Researcher: The target is a DUF3194 domain-containing protein from Methanobrevibacter.

Target sequence: MEAKLKKLTQEDIDDISDFFAGVIDKKIASSVKSQKEILAMDIDIEVAYNDENEELMVDVDVDITTDELSNLSDEKVNQLIEDSYVELDEYINDNYRK

Starting nanobody sequence: EVQLQASGGGLVQAGGSLRLSCAASGSNFYVLAMAWYRQSPGKERELVAKSRLSFVNYADSVKGRFTISNDAAKNTVDLQMNSLKPEDTAVYYCNALVSPEPYDFANAESVWGQGTQVTVSS

Every structure and outcome here is predicted, and none comes from a binding measurement.

What happens with F to M at binder position 55, counting sequentially along each chain?

Modeller: That design comes out far behind the starting nanobody in the prediction. F55, in the binder's CDR2 loop, nestles against target L56, V58, Y85, L88, D89 and I92, a mostly hydrophobic patch spanning a strand and a helix. With methionine, no reliable binding pose emerges. A flexible chain probably fills this patch less well than a flat ring.

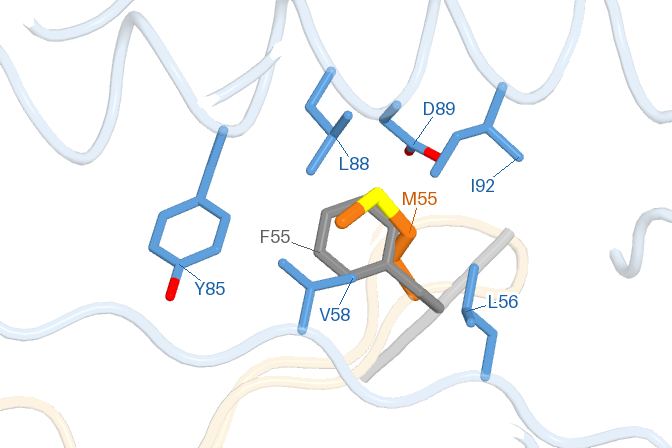
F to M at binder position 55, overlaid on the earlier pose, with the old side chain gray, the new one orange and target L56, V58, Y85, L88, D89 and I92 blue. Each close-up shows one of several predicted models, with close polar atoms joined by dashes; a bond that most other predictions lack is treated as absent in the text.

Researcher: What about F to W at position 55?

Modeller: It also comes out far behind in the prediction. Phenylalanine's packing between the target's strand and helix gives way to an uncertain placement of the binder. Aromatic character alone seems insufficient, and tryptophan may be too bulky for the space.

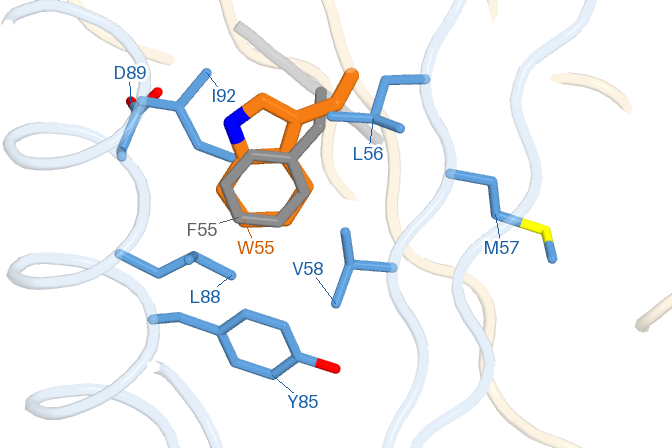
F to W at position 55, overlaid on the earlier pose near target L56, M57, Y85 and I92.

Researcher: And R to L at position 52?

Modeller: The prediction puts it far behind the start. R52, also in CDR2, forms a salt bridge with target E82 and lies against target Y85, whereas the leucine design has no dependable pose. Leucine has neither arginine's reach nor its positive charge, which likely matter beside this acidic helix.

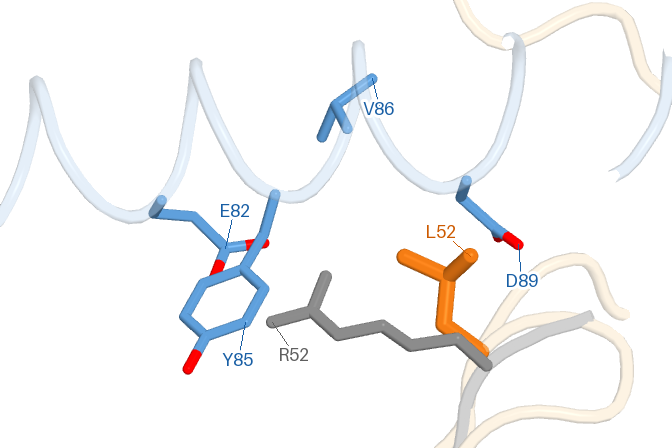
R to L at position 52, overlaid on the earlier pose near target E82, Y85 and D89.

Researcher: How does N to D at position 57 fare?

Modeller: This design comes out far behind in the prediction. The CDR2 asparagine rests against target Y85, but with aspartate the binder cannot be placed reliably. The shape hardly changes, so the likely problem is the added negative charge on an already acidic surface, with target D59 nearby.

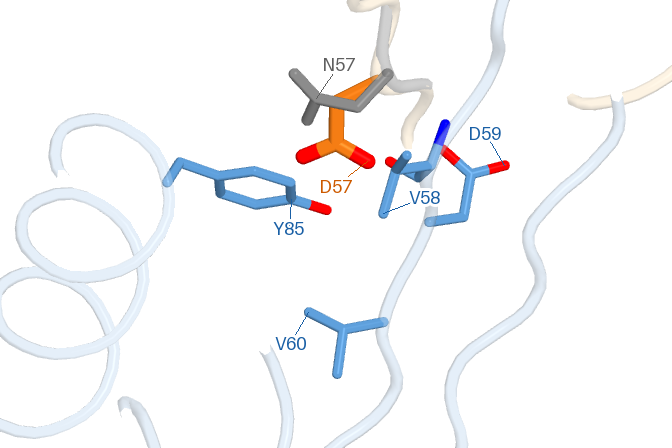
N to D at position 57, overlaid on the earlier pose near target V58, D59 and Y85.

Researcher: What does F to I at position 55 do?

Modeller: It leaves the design far behind the start in the prediction. No trustworthy contacts replace those of phenylalanine. Isoleucine is hydrophobic, but it is shorter and branches close to the backbone, so it may be unable to span the patch from target L56 to I92.

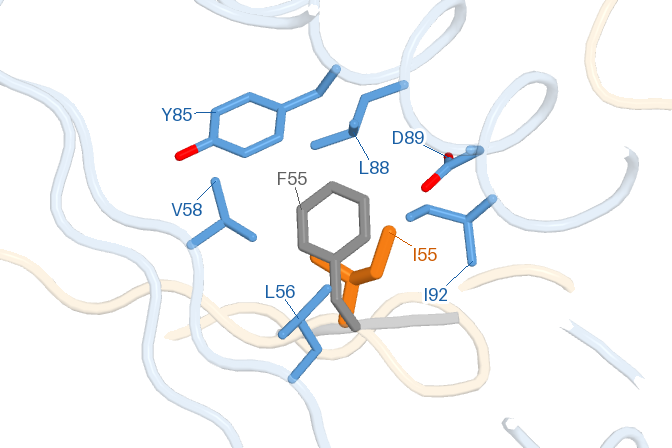
F to I at position 55, with target L56, V58, Y85, L88 and I92.

Researcher: And S to G at position 54?

Modeller: Glycine comes out far behind in the prediction. The CDR2 serine hydrogen bonds to target D89 through both its backbone and its side chain, and touches target I92. With glycine the pose is unresolved. Having no side chain to offer the target, or making the loop more flexible, could each account for that.

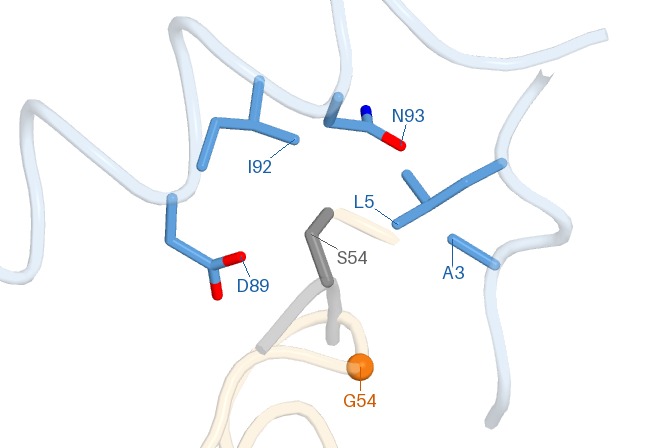
S to G at position 54, overlaid on the earlier pose near target D89, I92 and N93.

Researcher: What about V to L at position 56?

Modeller: In the prediction it falls far behind the starting nanobody, which remains the current lead. Binder V56, in CDR2, touches target E55 and M57, while its backbone pairs with that of target L56 and V58, as in a beta sheet. Leucine yields no convincing pose. Valine favors an extended backbone, so the substitution may unsettle that pairing.

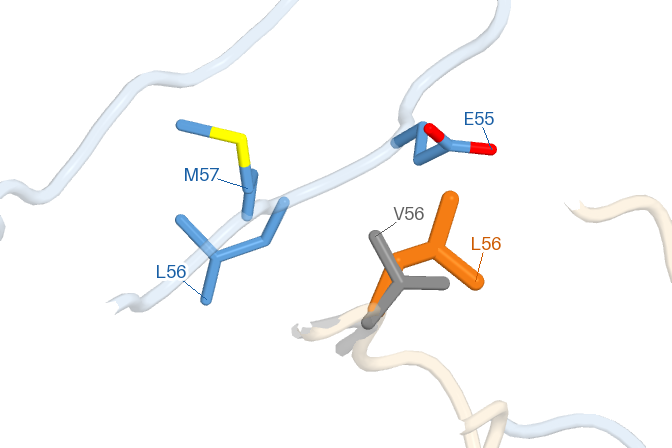
V to L at position 56, overlaid on the earlier pose near target E55, L56 and M57.

Researcher: How does L to I at position 53 fare?

Modeller: It comes out ahead in the prediction and becomes the current lead. This CDR2 side chain shifts its packing from target M1 to target A3, and the backbone keeps its hydrogen bond to target D89. Isoleucine's branching may suit the loop's shape, though so small a change in contacts does not clearly explain the gain.

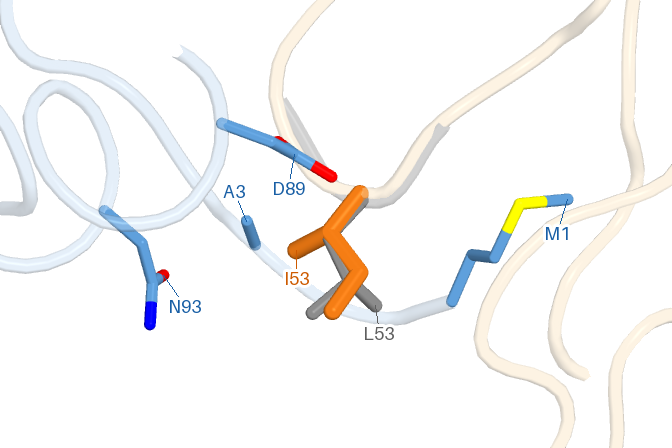
L to I at position 53, with target M1, A3, D89 and N93.

Researcher: With I53 in place, what does N to Q at position 57 do?

Modeller: The prediction puts this design ahead, so the current lead now carries I53 and Q57. Glutamine rests against target Y85 as asparagine did. Elsewhere, binder S54 gains a hydrogen bond to the backbone of target N93, binder Y58 loses its backbone hydrogen bond to target D59, and binder K63 loses its packing against target M57. Binder D60 now sits near the like charge of target D59 instead of D61.

These mixed changes offer no clear cause. A longer side chain that stays neutral may simply let the loop settle more comfortably.

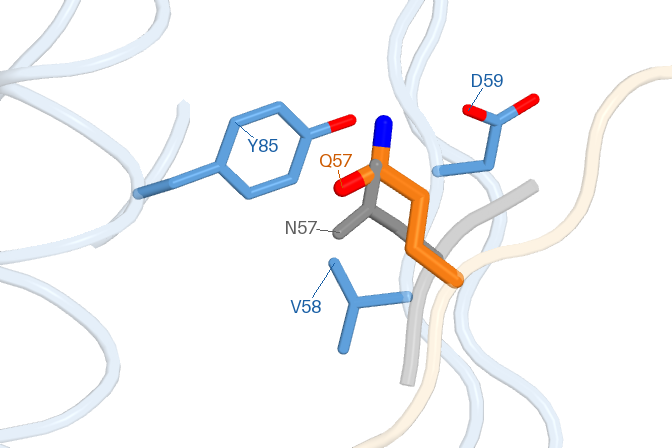
N to Q at position 57, with target V58, D59 and Y85.

Researcher: What about S to F at position 54?

Modeller: Phenylalanine comes out ahead of the current lead in the prediction, and is carried forward with I53 and Q57. Serine's hydrogen bonds to target D89 and N93 disappear, and the ring instead lies against target K4, L5, I92, N93 and R97. Broader packing between the target's N-terminal segment and its helix plausibly outweighs the lost bonds.

Other binder residues adjust too. R52 gains a salt bridge with target D89, Y58 recovers its bond to target D59, and Y103 in CDR3 hydrogen bonds to target K4. Binder D60 moves clear of target D59, while binder I53 loses its bond to target D89 and binder F105 leaves target V86.

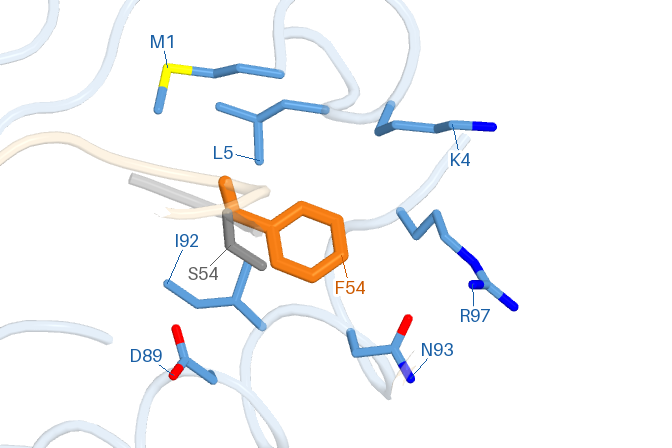
S to F at position 54, with target K4, L5, I92, N93 and R97.

Researcher: And F to Y at position 105?

Modeller: That comes out far behind the current lead in the prediction. F105, in CDR3, lies along target D89, E90 and N93. Tyrosine trades the N93 contact for target V86 and hydrogen bonds to target D89, as the backbone of binder F54 now does too. However, binder R52 loses its salt bridge with D89, and binder Y103 loses its contacts with target K4 and R97. The hydroxyl may compete with arginine for the aspartate, so a new hydrogen bond need not be a net gain.

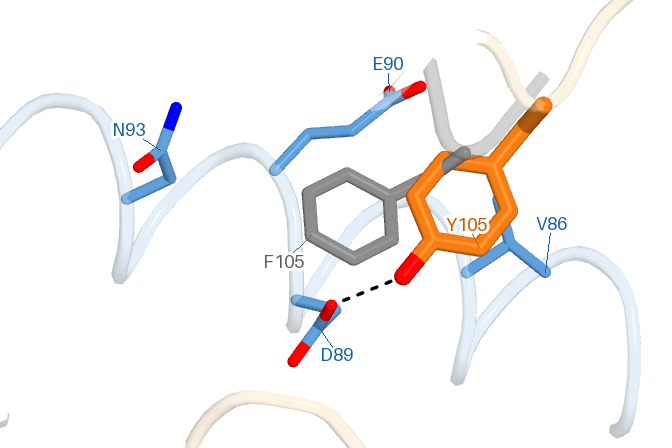
F to Y at position 105, with target V86, D89, E90 and N93.

Researcher: What happens with R to I at position 52?

Modeller: The design lands far behind in the prediction. In the current lead, arginine forms salt bridges with target E82 and D89 and leans on target Y85. With isoleucine, the binder adopts a different pose, where this residue touches target A21 and D25. That suggests the arginine helps hold the binder at its original site.

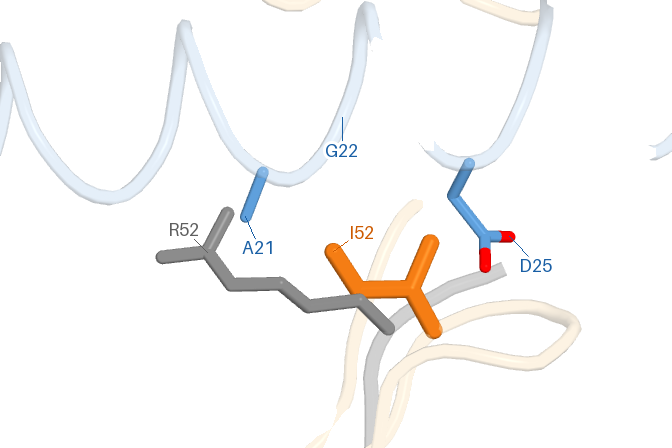
R to I at position 52, with the earlier binder overlaid on the new pose near target A21, G22 and D25.

Researcher: How about I to H at position 53?

Modeller: Histidine comes out far behind in the prediction. Isoleucine only grazes target M1 and K4 in the current lead, whereas histidine hydrogen bonds to the backbone of target A3. Binder F54 and Y103 also pick up contacts with A3, but Y103 loses those with target K4 and R97. Rearrangement around the target's N-terminus may cost more than the new contacts supply.

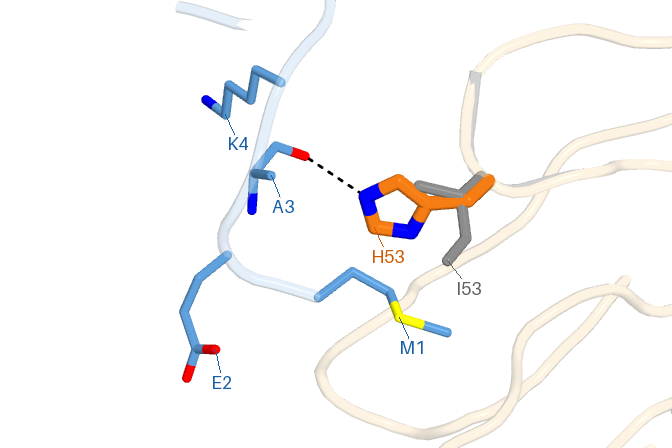
I to H at position 53, with target M1, E2, A3 and K4.

Researcher: What does F to H at position 105 do?

Modeller: It puts the design far behind the current lead in the prediction. Histidine touches only target V86, giving up phenylalanine's packing along target D89, E90 and N93. Although binder I53 regains its bond to target D89, binder R52 loses its salt bridge there, and binder Y58 and Y103 lose their hydrogen bonds. The smaller, more polar ring probably covers this stretch of helix less well.

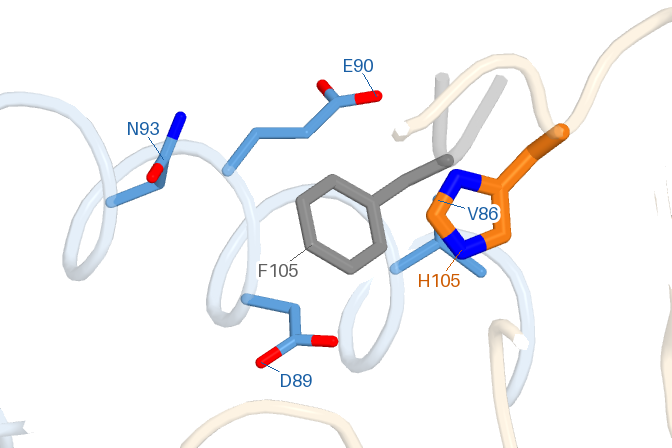
F to H at position 105, with target V86, D89, E90 and N93.

Researcher: And F to L at position 55?

Modeller: In the prediction, leucine comes out far behind. It keeps the contacts with target L56, V58, Y85 and L88 but no longer reaches D89 or I92. The salt bridge from binder R52 to target D89 also goes, as do the contacts of binder Y103 with target K4 and R97. Taken with methionine, tryptophan and isoleucine, this suggests the patch needs phenylalanine's particular size and shape.

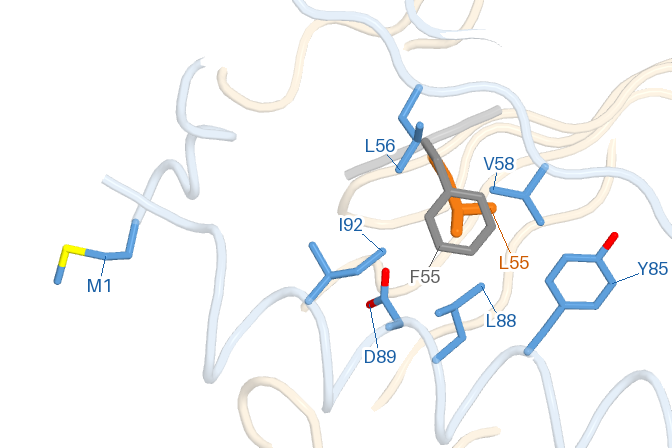
F to L at position 55, with target L56, V58, Y85, L88, D89 and I92.

Researcher: How does I to R at position 53 fare?

Modeller: The prediction places it far behind the current lead. Where isoleucine made little contact, arginine lies against target D89 and N93 and forms a salt bridge with D89. Meanwhile binder R52 loses its own bridge to that aspartate, binder F54 leaves target K4, and binder Y58 loses its bond to target D59. The new arginine seems to take its neighbor's partner and disturb the loop.

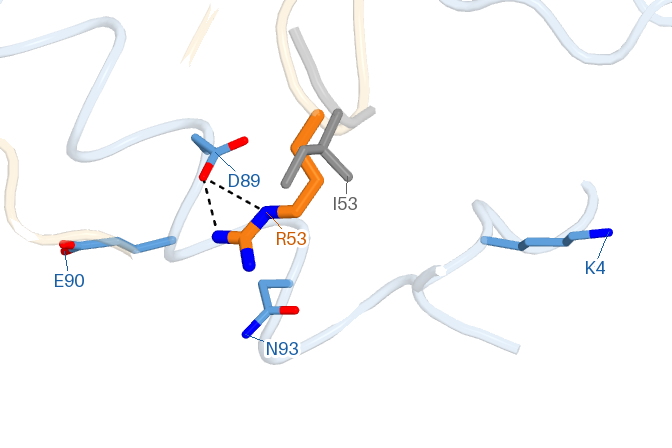
I to R at position 53, with target K4, D89, E90 and N93.

Researcher: What about R to A at position 52?

Modeller: Alanine comes out far behind in the prediction. No credible pose remains, and a methyl group cannot reproduce arginine's salt bridges with target E82 and D89. As with leucine and isoleucine, losing the long, positively charged side chain is the likely cause.

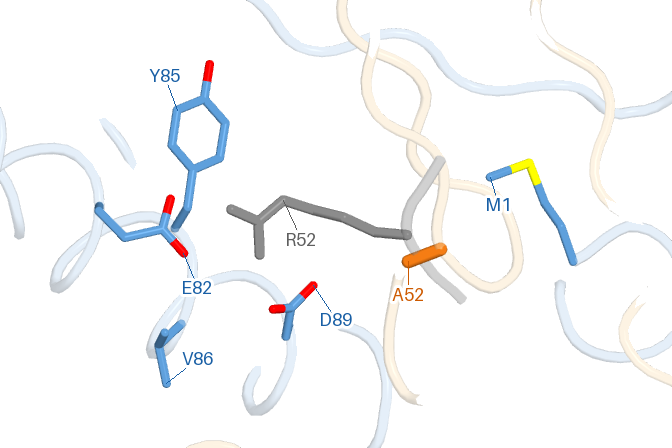
R to A at position 52, overlaid on the earlier pose near target E82, Y85 and D89.

Researcher: Which design is best overall?

Modeller: The one combining L to I at position 53, S to F at position 54 and N to Q at position 57. It comes out far ahead of the starting nanobody in the prediction, and its interface is modelled with confidence.

Final sequence: EVQLQASGGGLVQAGGSLRLSCAASGSNFYVLAMAWYRQSPGKERELVAKSRIFFVQYADSVKGRFTISNDAAKNTVDLQMNSLKPEDTAVYYCNALVSPEPYDFANAESVWGQGTQVTVSS

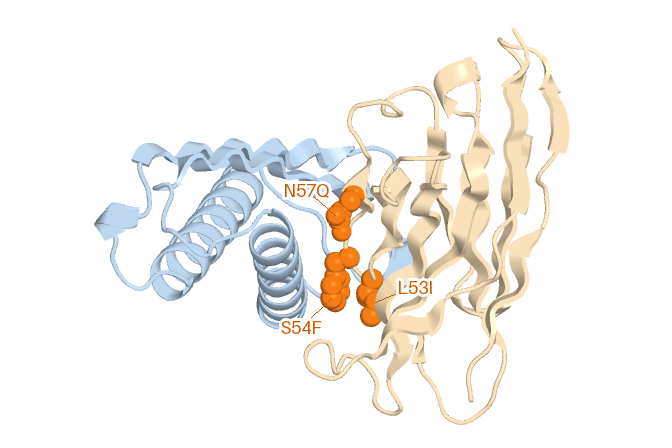
The whole final complex, with the target pale blue, the binder pale orange and the substituted side chains I53, F54 and Q57 as orange spheres.

Researcher: What does this target want from a binder?

Modeller: The predictions favor an interface carried by CDR2. On the binder, that means arginine at 52 to reach target E82 and D89, phenylalanine at 55 to fill the hydrophobic patch, and valine at 56 where the backbones pair. Around these, they favor isoleucine at 53, a large hydrophobic ring at 54 and neutral glutamine at 57. In CDR3, phenylalanine at 105 is preferred to the more polar tyrosine or histidine.

Binder K50 and framework K63 add salt bridges to the acidic surface, and binder Y58 and Y103 add packing and hydrogen bonds, though no substitution tests their importance.

The predictions argue against removing the charge at binder position 52, reshaping the side chains at 55 or 56, or placing glycine at 54 or aspartate at 57. They also disfavor polar substitutions at 53 and 105, where new contacts come at the expense of those the binder already makes.